# Interface mutations in a minibinder against an archaeal winged helix-turn-helix regulator

The target is a winged helix-turn-helix transcriptional regulator from Archaea, or possibly one domain of it.

Target sequence: MDWQIVAWVKRGKRRKSVLEYISKSSGPVSTNEMKKSLKIAISQASATLKELRQKGLVECLNPNDKIGKLYRIKEKGKNLSKWMN

Starting binder sequence: SQLRQLIDVVDDFLRGEDDPKLRRALRQLRAALAPDPAAALSARELADIARFIAEGIIRQMGASPEAQREFRAYMRELLRAAMLRRLGLISN

Predicted complex (target, then binder):
Amino acid sequence: MDWQIVAWVKRGKRRKSVLEYISKSSGPVSTNEMKKSLKIAISQASATLKELRQKGLVECLNPNDKIGKLYRIKEKGKNLSKWMN
Amino acid sequence: SQLRQLIDVVDDFLRGEDDPKLRRALRQLRAALAPDPAAALSARELADIARFIAEGIIRQMGASPEAQREFRAYMRELLRAAMLRRLGLISN
């Protein structure tokens, strides 16, 4: 377990909830789905997903597309989600 | 180094901790791991501090039973490092 990343997720309020949502999803998720499900602004969802991506917890399936970005949890993110359940 | 990594984890938990009692315990553990320890804590005091930290963070995070066991094992590793430091058996 990477405890430094555990601490990092703990100190970010939206980091935990976004990671939990993605970890429970059966397929890739969009920022619009997170806006609706978590009741956060699209900009907040997008910024949080960027942080999680930079930490290797999620991946963007279509990073070169200007619209319709889709995100999926990575193995490191799945392992970390044990702390959220 | 492995000791440096342990200290970095403690510092990361301190950065995000708002509970004054838990912050104090984390600072005491951090001081016990430092190259120049400021205060001498007994082995019992260090063990009590490590247990207090483990229970507090597990409660705050809502950790699963599996994650609780892993974090407690990690806190025992931190405690062992602090004990070895007090005995002069590890160096930076």
């Amino acid at each position: 377990m990477d405890w430094q990343i555990v601490a990092w997720v703990k100190r970010g309020k939206r980091r935990k909830s976004v990671l939990e949502y993605i970890s429970k999803s059966s397929g890739p998720v969009s920022t619009n789905e997170m806006k609706k499900s978590l009741k956060i602004a699209i900009s907040q969802a997008s910024a949080t997903l960027k942080e999680l991506r930079q930490k290797g917890l999620v991946e963007c399936l279509n990073p070169n597309d200007k619209i319709g970005k889709l995100y999926r949890i990575k193995e490191k993110g799945k392992n970390l989600s044990k702390w959220m359940n | 180094s492995q000791l440096r990594q342990l200290i970095d984890v403690v510092d990361d938990f301190l950065r995000g901790e708002d509970d004054p009692k838990l912050r104090r315990a984390l600072r005491q553990l951090r001081a016990a791991l430092a190259p120049d320890p400021a205060a001498a804590l007994s082995a019992r005091e260090l063990a009590d501090i490590a247990r207090f930290i483990a229970e507090g963070i597990i409660r705050q995070m809502g950790a699963s039973p599996e994650a609780q066991r892993e974090f407690r094992a990690y806190m025992r590793e931190l405690l062992r490092a602090a004990m070895l430091r007090r005995l002069g058996l590890i160096s930076n």

All structures and effects described here are computational predictions, and none has been checked by experiment.

## Trial 1: D12E

Binder Asp12, in helix 1, hydrogen-bonds to target Gln4 and forms both a salt bridge and a backbone hydrogen bond with target Arg11. Lengthening it by one methylene through D12E improves predicted binding, and the variant becomes the template, the design on which further mutations are made.

Glu12 gives up the two hydrogen bonds but keeps the salt bridge, and now lies against target Gln4, Ala7 and Trp8. Elsewhere, binder Arg15 no longer brings its charge close to target Arg11, and binder Ser64 loses a hydrogen bond to the backbone of target Lys82. The longer side chain probably helps by covering more surface while preserving the ion pair.

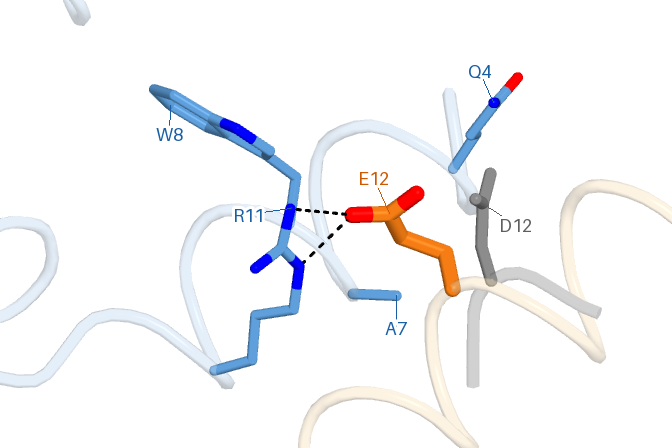
D12E, with the old side chain in gray, the new one in orange, and target Gln4, Ala7, Trp8 and Arg11 in blue. Each close-up shows one of several predicted models, with close polar atoms joined by dashes; the discussion ignores those that don't recur across predictions.

## Trial 2: A63G, A67F

A63G removes a methyl group from the binder loop before helix 4, and A67F adds a ring to that helix. Both alanines rest on target Trp83, with which Ala67 also forms a backbone hydrogen bond. The variant scores below the template and is set aside.

Its placement on the target is uncertain, so contacts cannot explain the loss. Glycine may loosen the loop, but this trial does not separate the two mutations.

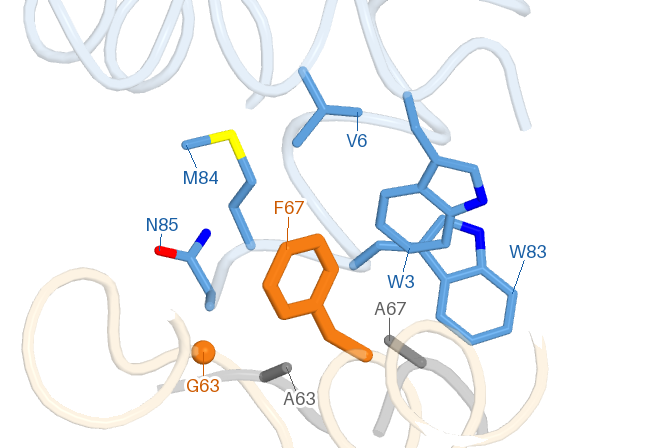
A67F and A63G near target Trp3, Val6, Trp83, Met84 and Asn85.

## Trial 3: M61E, E70F, F71N

Binder Met61, in the same loop, contacts target Lys10, Trp83 and Met84. In binder helix 4, Glu70 touches target Trp3, and Phe71 touches both target Trp3 and Trp83. Together, M61E, E70F and F71N give a large predicted loss, and the template stands.

No reliable complex emerges. Placing polar groups at two hydrophobic positions plausibly removes cover from the target's tryptophans, though no single mutation can be blamed.

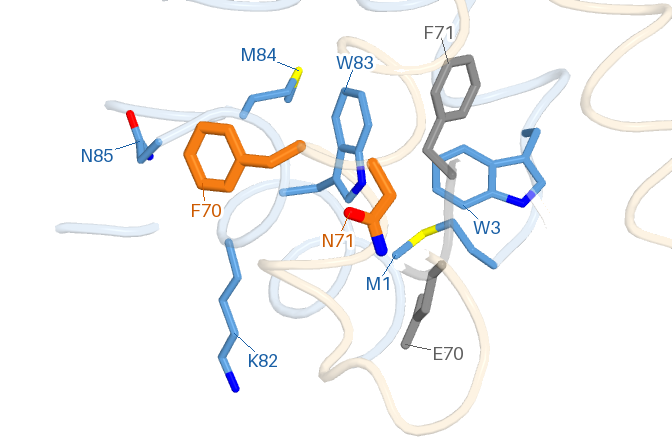
E70F and F71N, superimposed on the template's pose, with target residues including Trp3 and Trp83.

## Trial 4: E12S, M61W, G62W

E12S shortens the binder glutamate that pairs with target Arg11. M61W replaces the methionine lying against target Lys10, Trp83 and Met84, and G62W replaces a glycine that only grazes target Trp83 and Asn85. Computed binding goes down sharply, so none of the three is kept.

The bound arrangement is poorly defined. Serine cannot form the salt bridge, and two adjacent tryptophans may also crowd the loop.

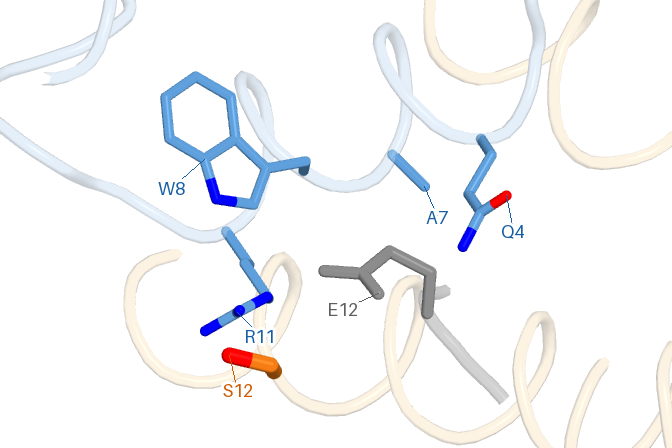
E12S, overlaid on the template's pose, beside target Gln4, Ala7, Trp8 and Arg11.

## Trial 5: G62F, Y74A

G62F places a ring where the binder's glycine skims target Trp83 and Asn85, while Y74A removes a helix 4 ring that contacts target Trp3. The pair is predicted to be strongly deleterious and is dropped.

The variant cannot be positioned with confidence. Lost packing on target Trp3, a loop unsuited to phenylalanine, or both could be responsible.

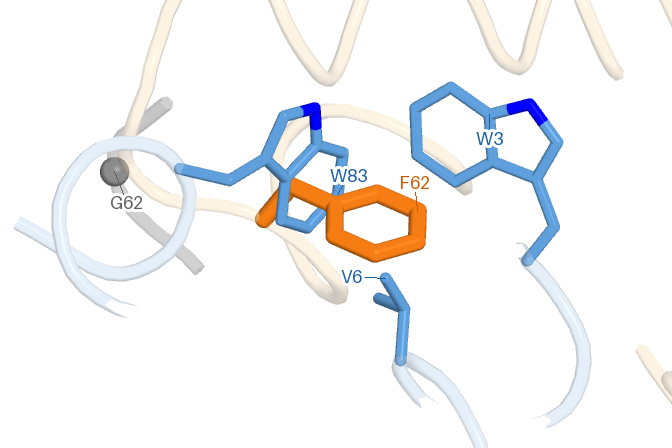
G62F, placed on the template's pose, with target Trp3, Val6 and Trp83.

## Trial 6: D8G, E12T, F13Y

In binder helix 1, Asp8 lightly touches target Gln4, Glu12 pairs with target Arg11, and Phe13 sits against target Ala7 and Lys10. With D8G, E12T and F13Y, the design scores far below the template, which is retained.

No dependable contacts can be assigned. Threonine removes the charge at position 12, and both it and glycine are poor helix formers, which may add to the loss. The tyrosine's own effect is unresolved.

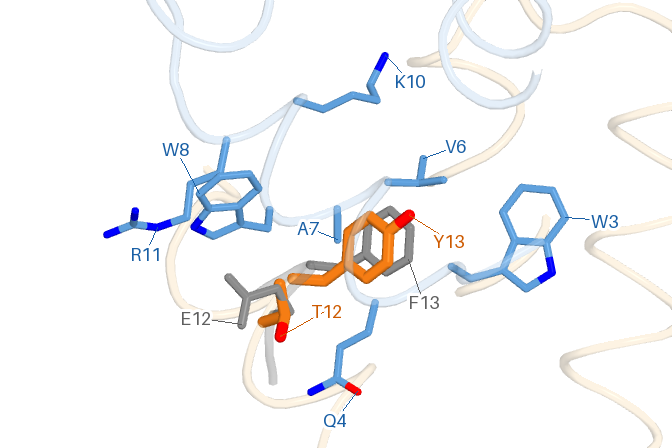
E12T and F13Y with target residues including Gln4, Ala7, Lys10 and Arg11.

## Trial 7: P35G, G62N, L79A

P35G and L79A alter a binder loop residue and a helix 4 residue that have no consistent contact with the target. G62N replaces the glycine at the fringe of target Trp83 and Asn85. The combination yields a predicted gain, and all three mutations enter the template.

Binder Asn62 lies against target Asn85 and hydrogen-bonds to its backbone, while Gly35 and Ala79 remain outside the interface. The new polar contact is a plausible cause, although indirect effects of the other two mutations cannot be excluded.

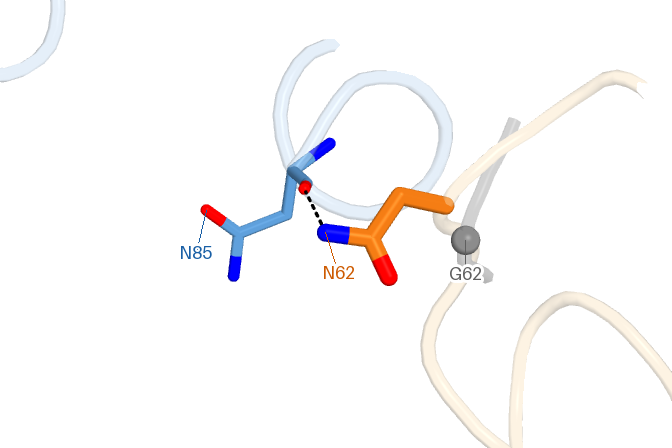
G62N next to target Asn85.

## Trial 8: A67F, M83E

A67F again replaces the alanine on target Trp83, this time alongside M83E, at a binder helix 4 position without persistent target contact. Computed binding goes up, and both mutations are carried forward.

Binder Phe67 reaches target Trp3, Val6, Trp83 and Met84, whereas binder Glu83 gains no steady partner. The ring probably fills this hydrophobic patch more fully than a methyl group. Its presence here suggests that the loss in trial 2 stems from A63G or from the different sequence background.

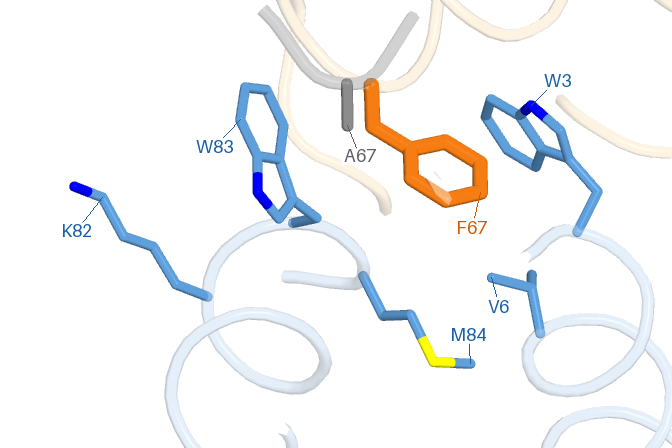
A67F among target Trp3, Val6, Lys82, Trp83 and Met84.

## Trial 9: Q60R

Binder Gln60, in helix 3, lies along target Lys10 and hydrogen-bonds to it. Q60R reduces predicted binding, so the glutamine stays.

Arg60 makes no lasting contact with the target. A glutamine amide can accept a hydrogen bond from lysine, whereas the arginine side chain cannot and is probably repelled by the like charge.

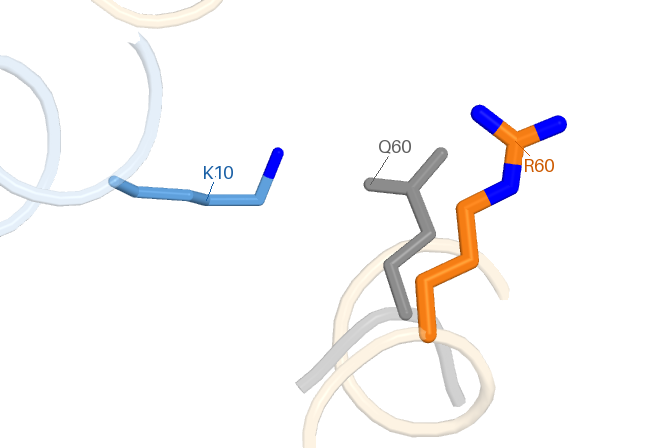
Q60R and target Lys10.

## Trial 10: D8K, R15Y

D8K reverses the charge of a binder residue in marginal contact with target Gln4, and R15Y replaces the helix 1 arginine that rests on target Arg11. The pair is predicted to be deleterious and is not adopted.

Both new residues keep their predecessors' contacts, but binder Glu12 no longer packs against target Gln4. Lys8, one helical turn away, might draw the glutamate aside, although the contacts establish no cause.

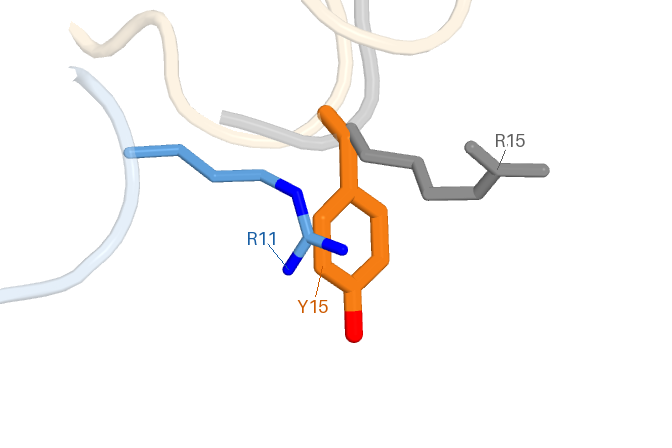
R15Y beside target Arg11.

## Trial 11: D8L, E12D, E17M

E12D shortens the binder glutamate that spans target Gln4, Ala7, Trp8 and Arg11. D8L and E17M replace acidic residues that only brush target Gln4 and Lys10, respectively. Predicted binding is greatly reduced, and the template is unchanged.

No well-defined binding mode is found. The return to aspartate likely contributes, given trial 1, and removing two negative charges may weaken attraction to the target's Lys10 and Arg11.

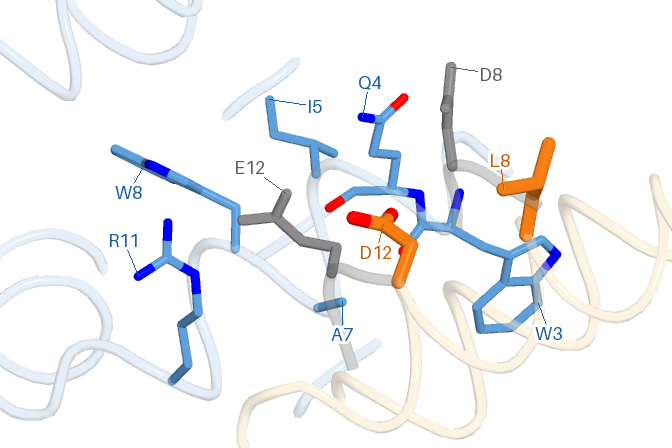
E12D and D8L, superimposed on the template's pose, with target residues including Gln4, Trp8 and Arg11.

## Trial 12: E12K

E12K reverses the charge of binder Glu12, which contacts target Gln4, Ala7 and Trp8 and forms the salt bridge with target Arg11. This single mutation causes a large predicted loss and is discarded.

Lys12 still touches target Gln4 and makes a backbone hydrogen bond with target Arg11, but the salt bridge and the other packing contacts disappear. Binder Arg15 also brings its charge near target Arg11 again. Attraction appears to give way to repulsion, which argues for an acidic side chain here.

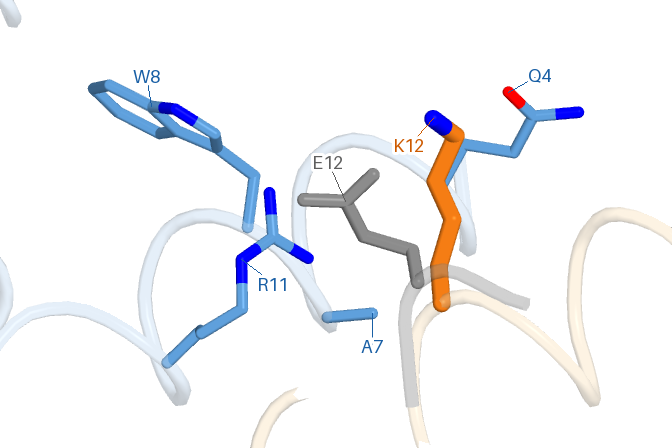
E12K facing target Gln4, Ala7, Trp8 and Arg11.

## Trial 13: N62I

In the current template, binder Asn62 makes only glancing contact with target Met84 and Asn85. The N62I variant scores far below the template, and asparagine is kept.

The complex is too uncertain to yield contacts. Such a loss at a lightly engaged position points to loop geometry: glycine and asparagine readily adopt backbone conformations that β-branched isoleucine disfavors.

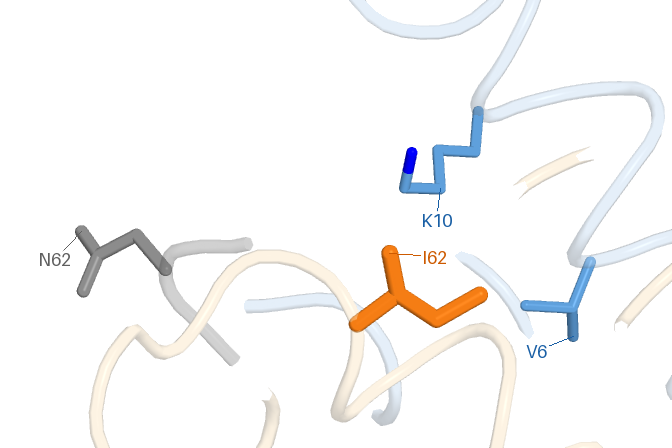
N62I, overlaid on the template's pose, with target Val6 and Lys10.

## Trial 14: D8N, R15L, F67I

D8N neutralizes the binder aspartate at the edge of target Gln4, and R15L replaces the arginine against target Arg11. F67I removes the ring that contacts target Trp3, Val6, Trp83 and Met84. The set is predicted to be beneficial and becomes the template.

Asn8 and Leu15 retain the earlier contacts, while Ile67 sits against target Lys82 and Trp83. Binder Glu70 leaves target Trp83 and gains a hydrogen bond to the backbone of target Met1, and binder Ile57 and Met61 lose contact with target Lys10. These mixed changes do not clearly explain the gain. Leucine may help by covering target Arg11 without a like charge, but its share is not isolated.

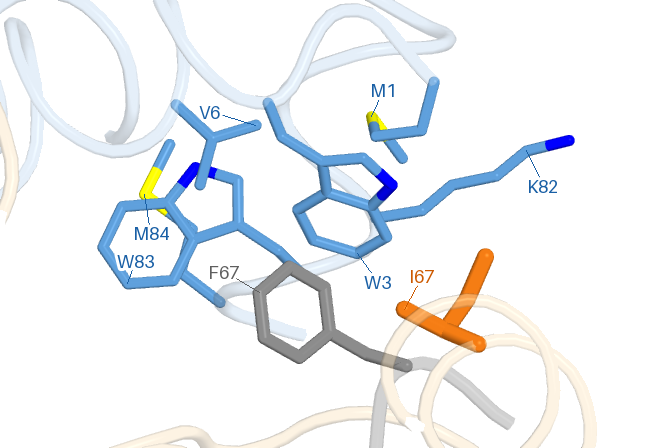
F67I with target Met1, Trp3, Val6, Lys82, Trp83 and Met84.

## Trial 15: A63L, E70I

Binder Ala63 contacts target Trp83, and binder Glu70 lies on target Trp3 while hydrogen-bonding to the backbone of target Met1. With A63L and E70I, computed binding goes down, and neither mutation is retained.

Leu63 only skims target Trp83, Met84 and Asn85. Ile70 loses the hydrogen bond and scarcely reaches target Trp3, although binder Met61 regains contact with target Lys10. Both replacements are more hydrophobic, yet they seem to fit the surface less closely.

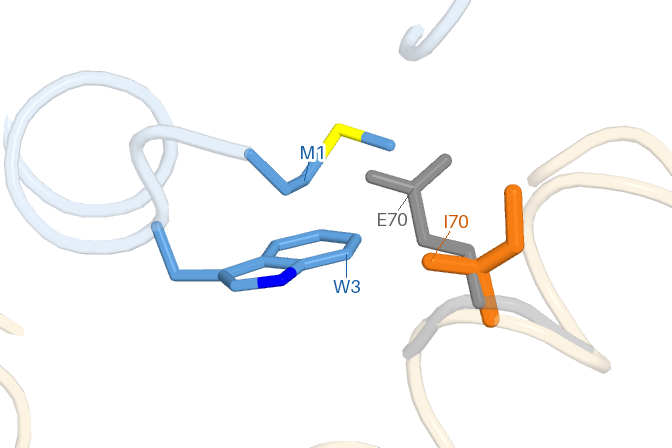
E70I near target Met1 and Trp3.

## Trial 16: N8Y, N62I, F71Y

N8Y enlarges a binder residue in faint contact with target Gln4, and F71Y adds a hydroxyl to a ring on target Trp3. N62I replaces the asparagine that now touches target Met84 and forms backbone-to-backbone hydrogen bonds with target Trp83 and Asn85. Predicted binding falls steeply, leaving the template in place.

The variant has no reliable bound position. N62I alone gives a large loss in trial 13 and may suffice here, so the tyrosines cannot be judged.

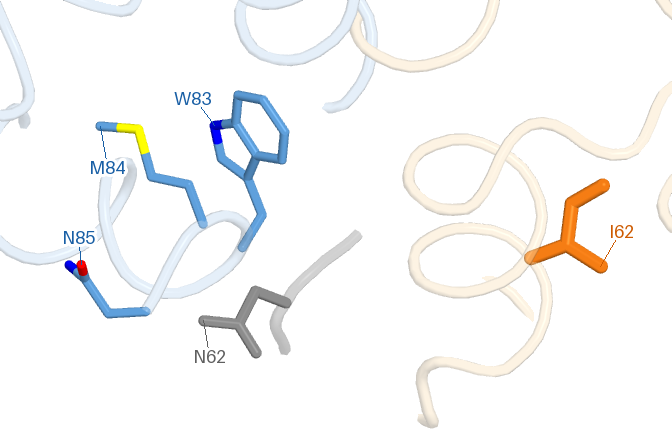
N62I, placed on the template's pose, beside target Trp83, Met84 and Asn85.

## Final design and target preferences

The best design overall is that of trial 14, which scores far above the start. It carries D8N, D12E, R15L, P35G, G62N, A67I, L79A and M83E, and its interface is modelled with confidence.

Final binder sequence: SQLRQLINVVDEFLLGEDDPKLRRALRQLRAALAGDPAAALSARELADIARFIAEGIIRQMNASPEIQREFRAYMRELARAAELRRLGLISN

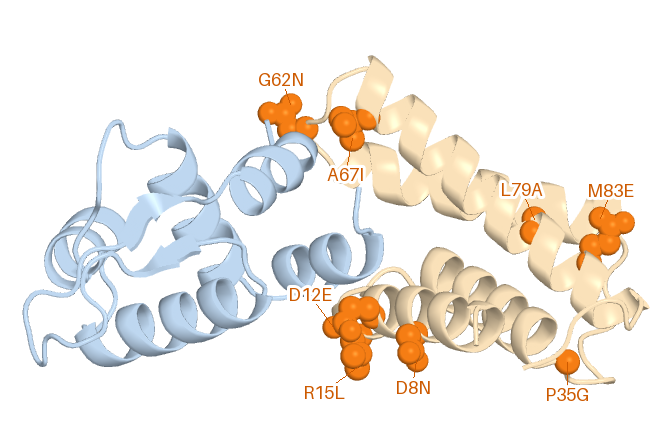
The final complex, with the target in pale blue, the binder in pale orange, and side chains that differ from the start as orange spheres.

Along the target's N-terminal helix, the predictions favor glutamate at binder position 12, long enough to cover target Gln4, Ala7 and Trp8 while pairing with Arg11. At position 60 they favor glutamine, a neutral hydrogen-bond partner for target Lys10. Single mutations support both preferences. Binder Val9, Phe13 and Leu15 add nonpolar packing along the same helix.

Around target Trp3 and Trp83, the favored design offers hydrophobic cover from binder Met61, a small Ala63, Ile67 and the rings of Phe71 and Tyr74, with phenylalanine also accommodated at position 67. Binder Asn62 and Glu70 flank this patch with hydrogen bonds to the target backbone. Apart from Asn62, the evidence for these residues comes from combined mutations and is less certain.

The predictions most clearly disfavor positive charge at binder positions 12 and 60 and isoleucine at position 62. More tentatively, they argue against enlarging the loop residues at 61 to 63 with bulky hydrophobic groups, making position 70 nonpolar, or removing the rings at 71 and 74.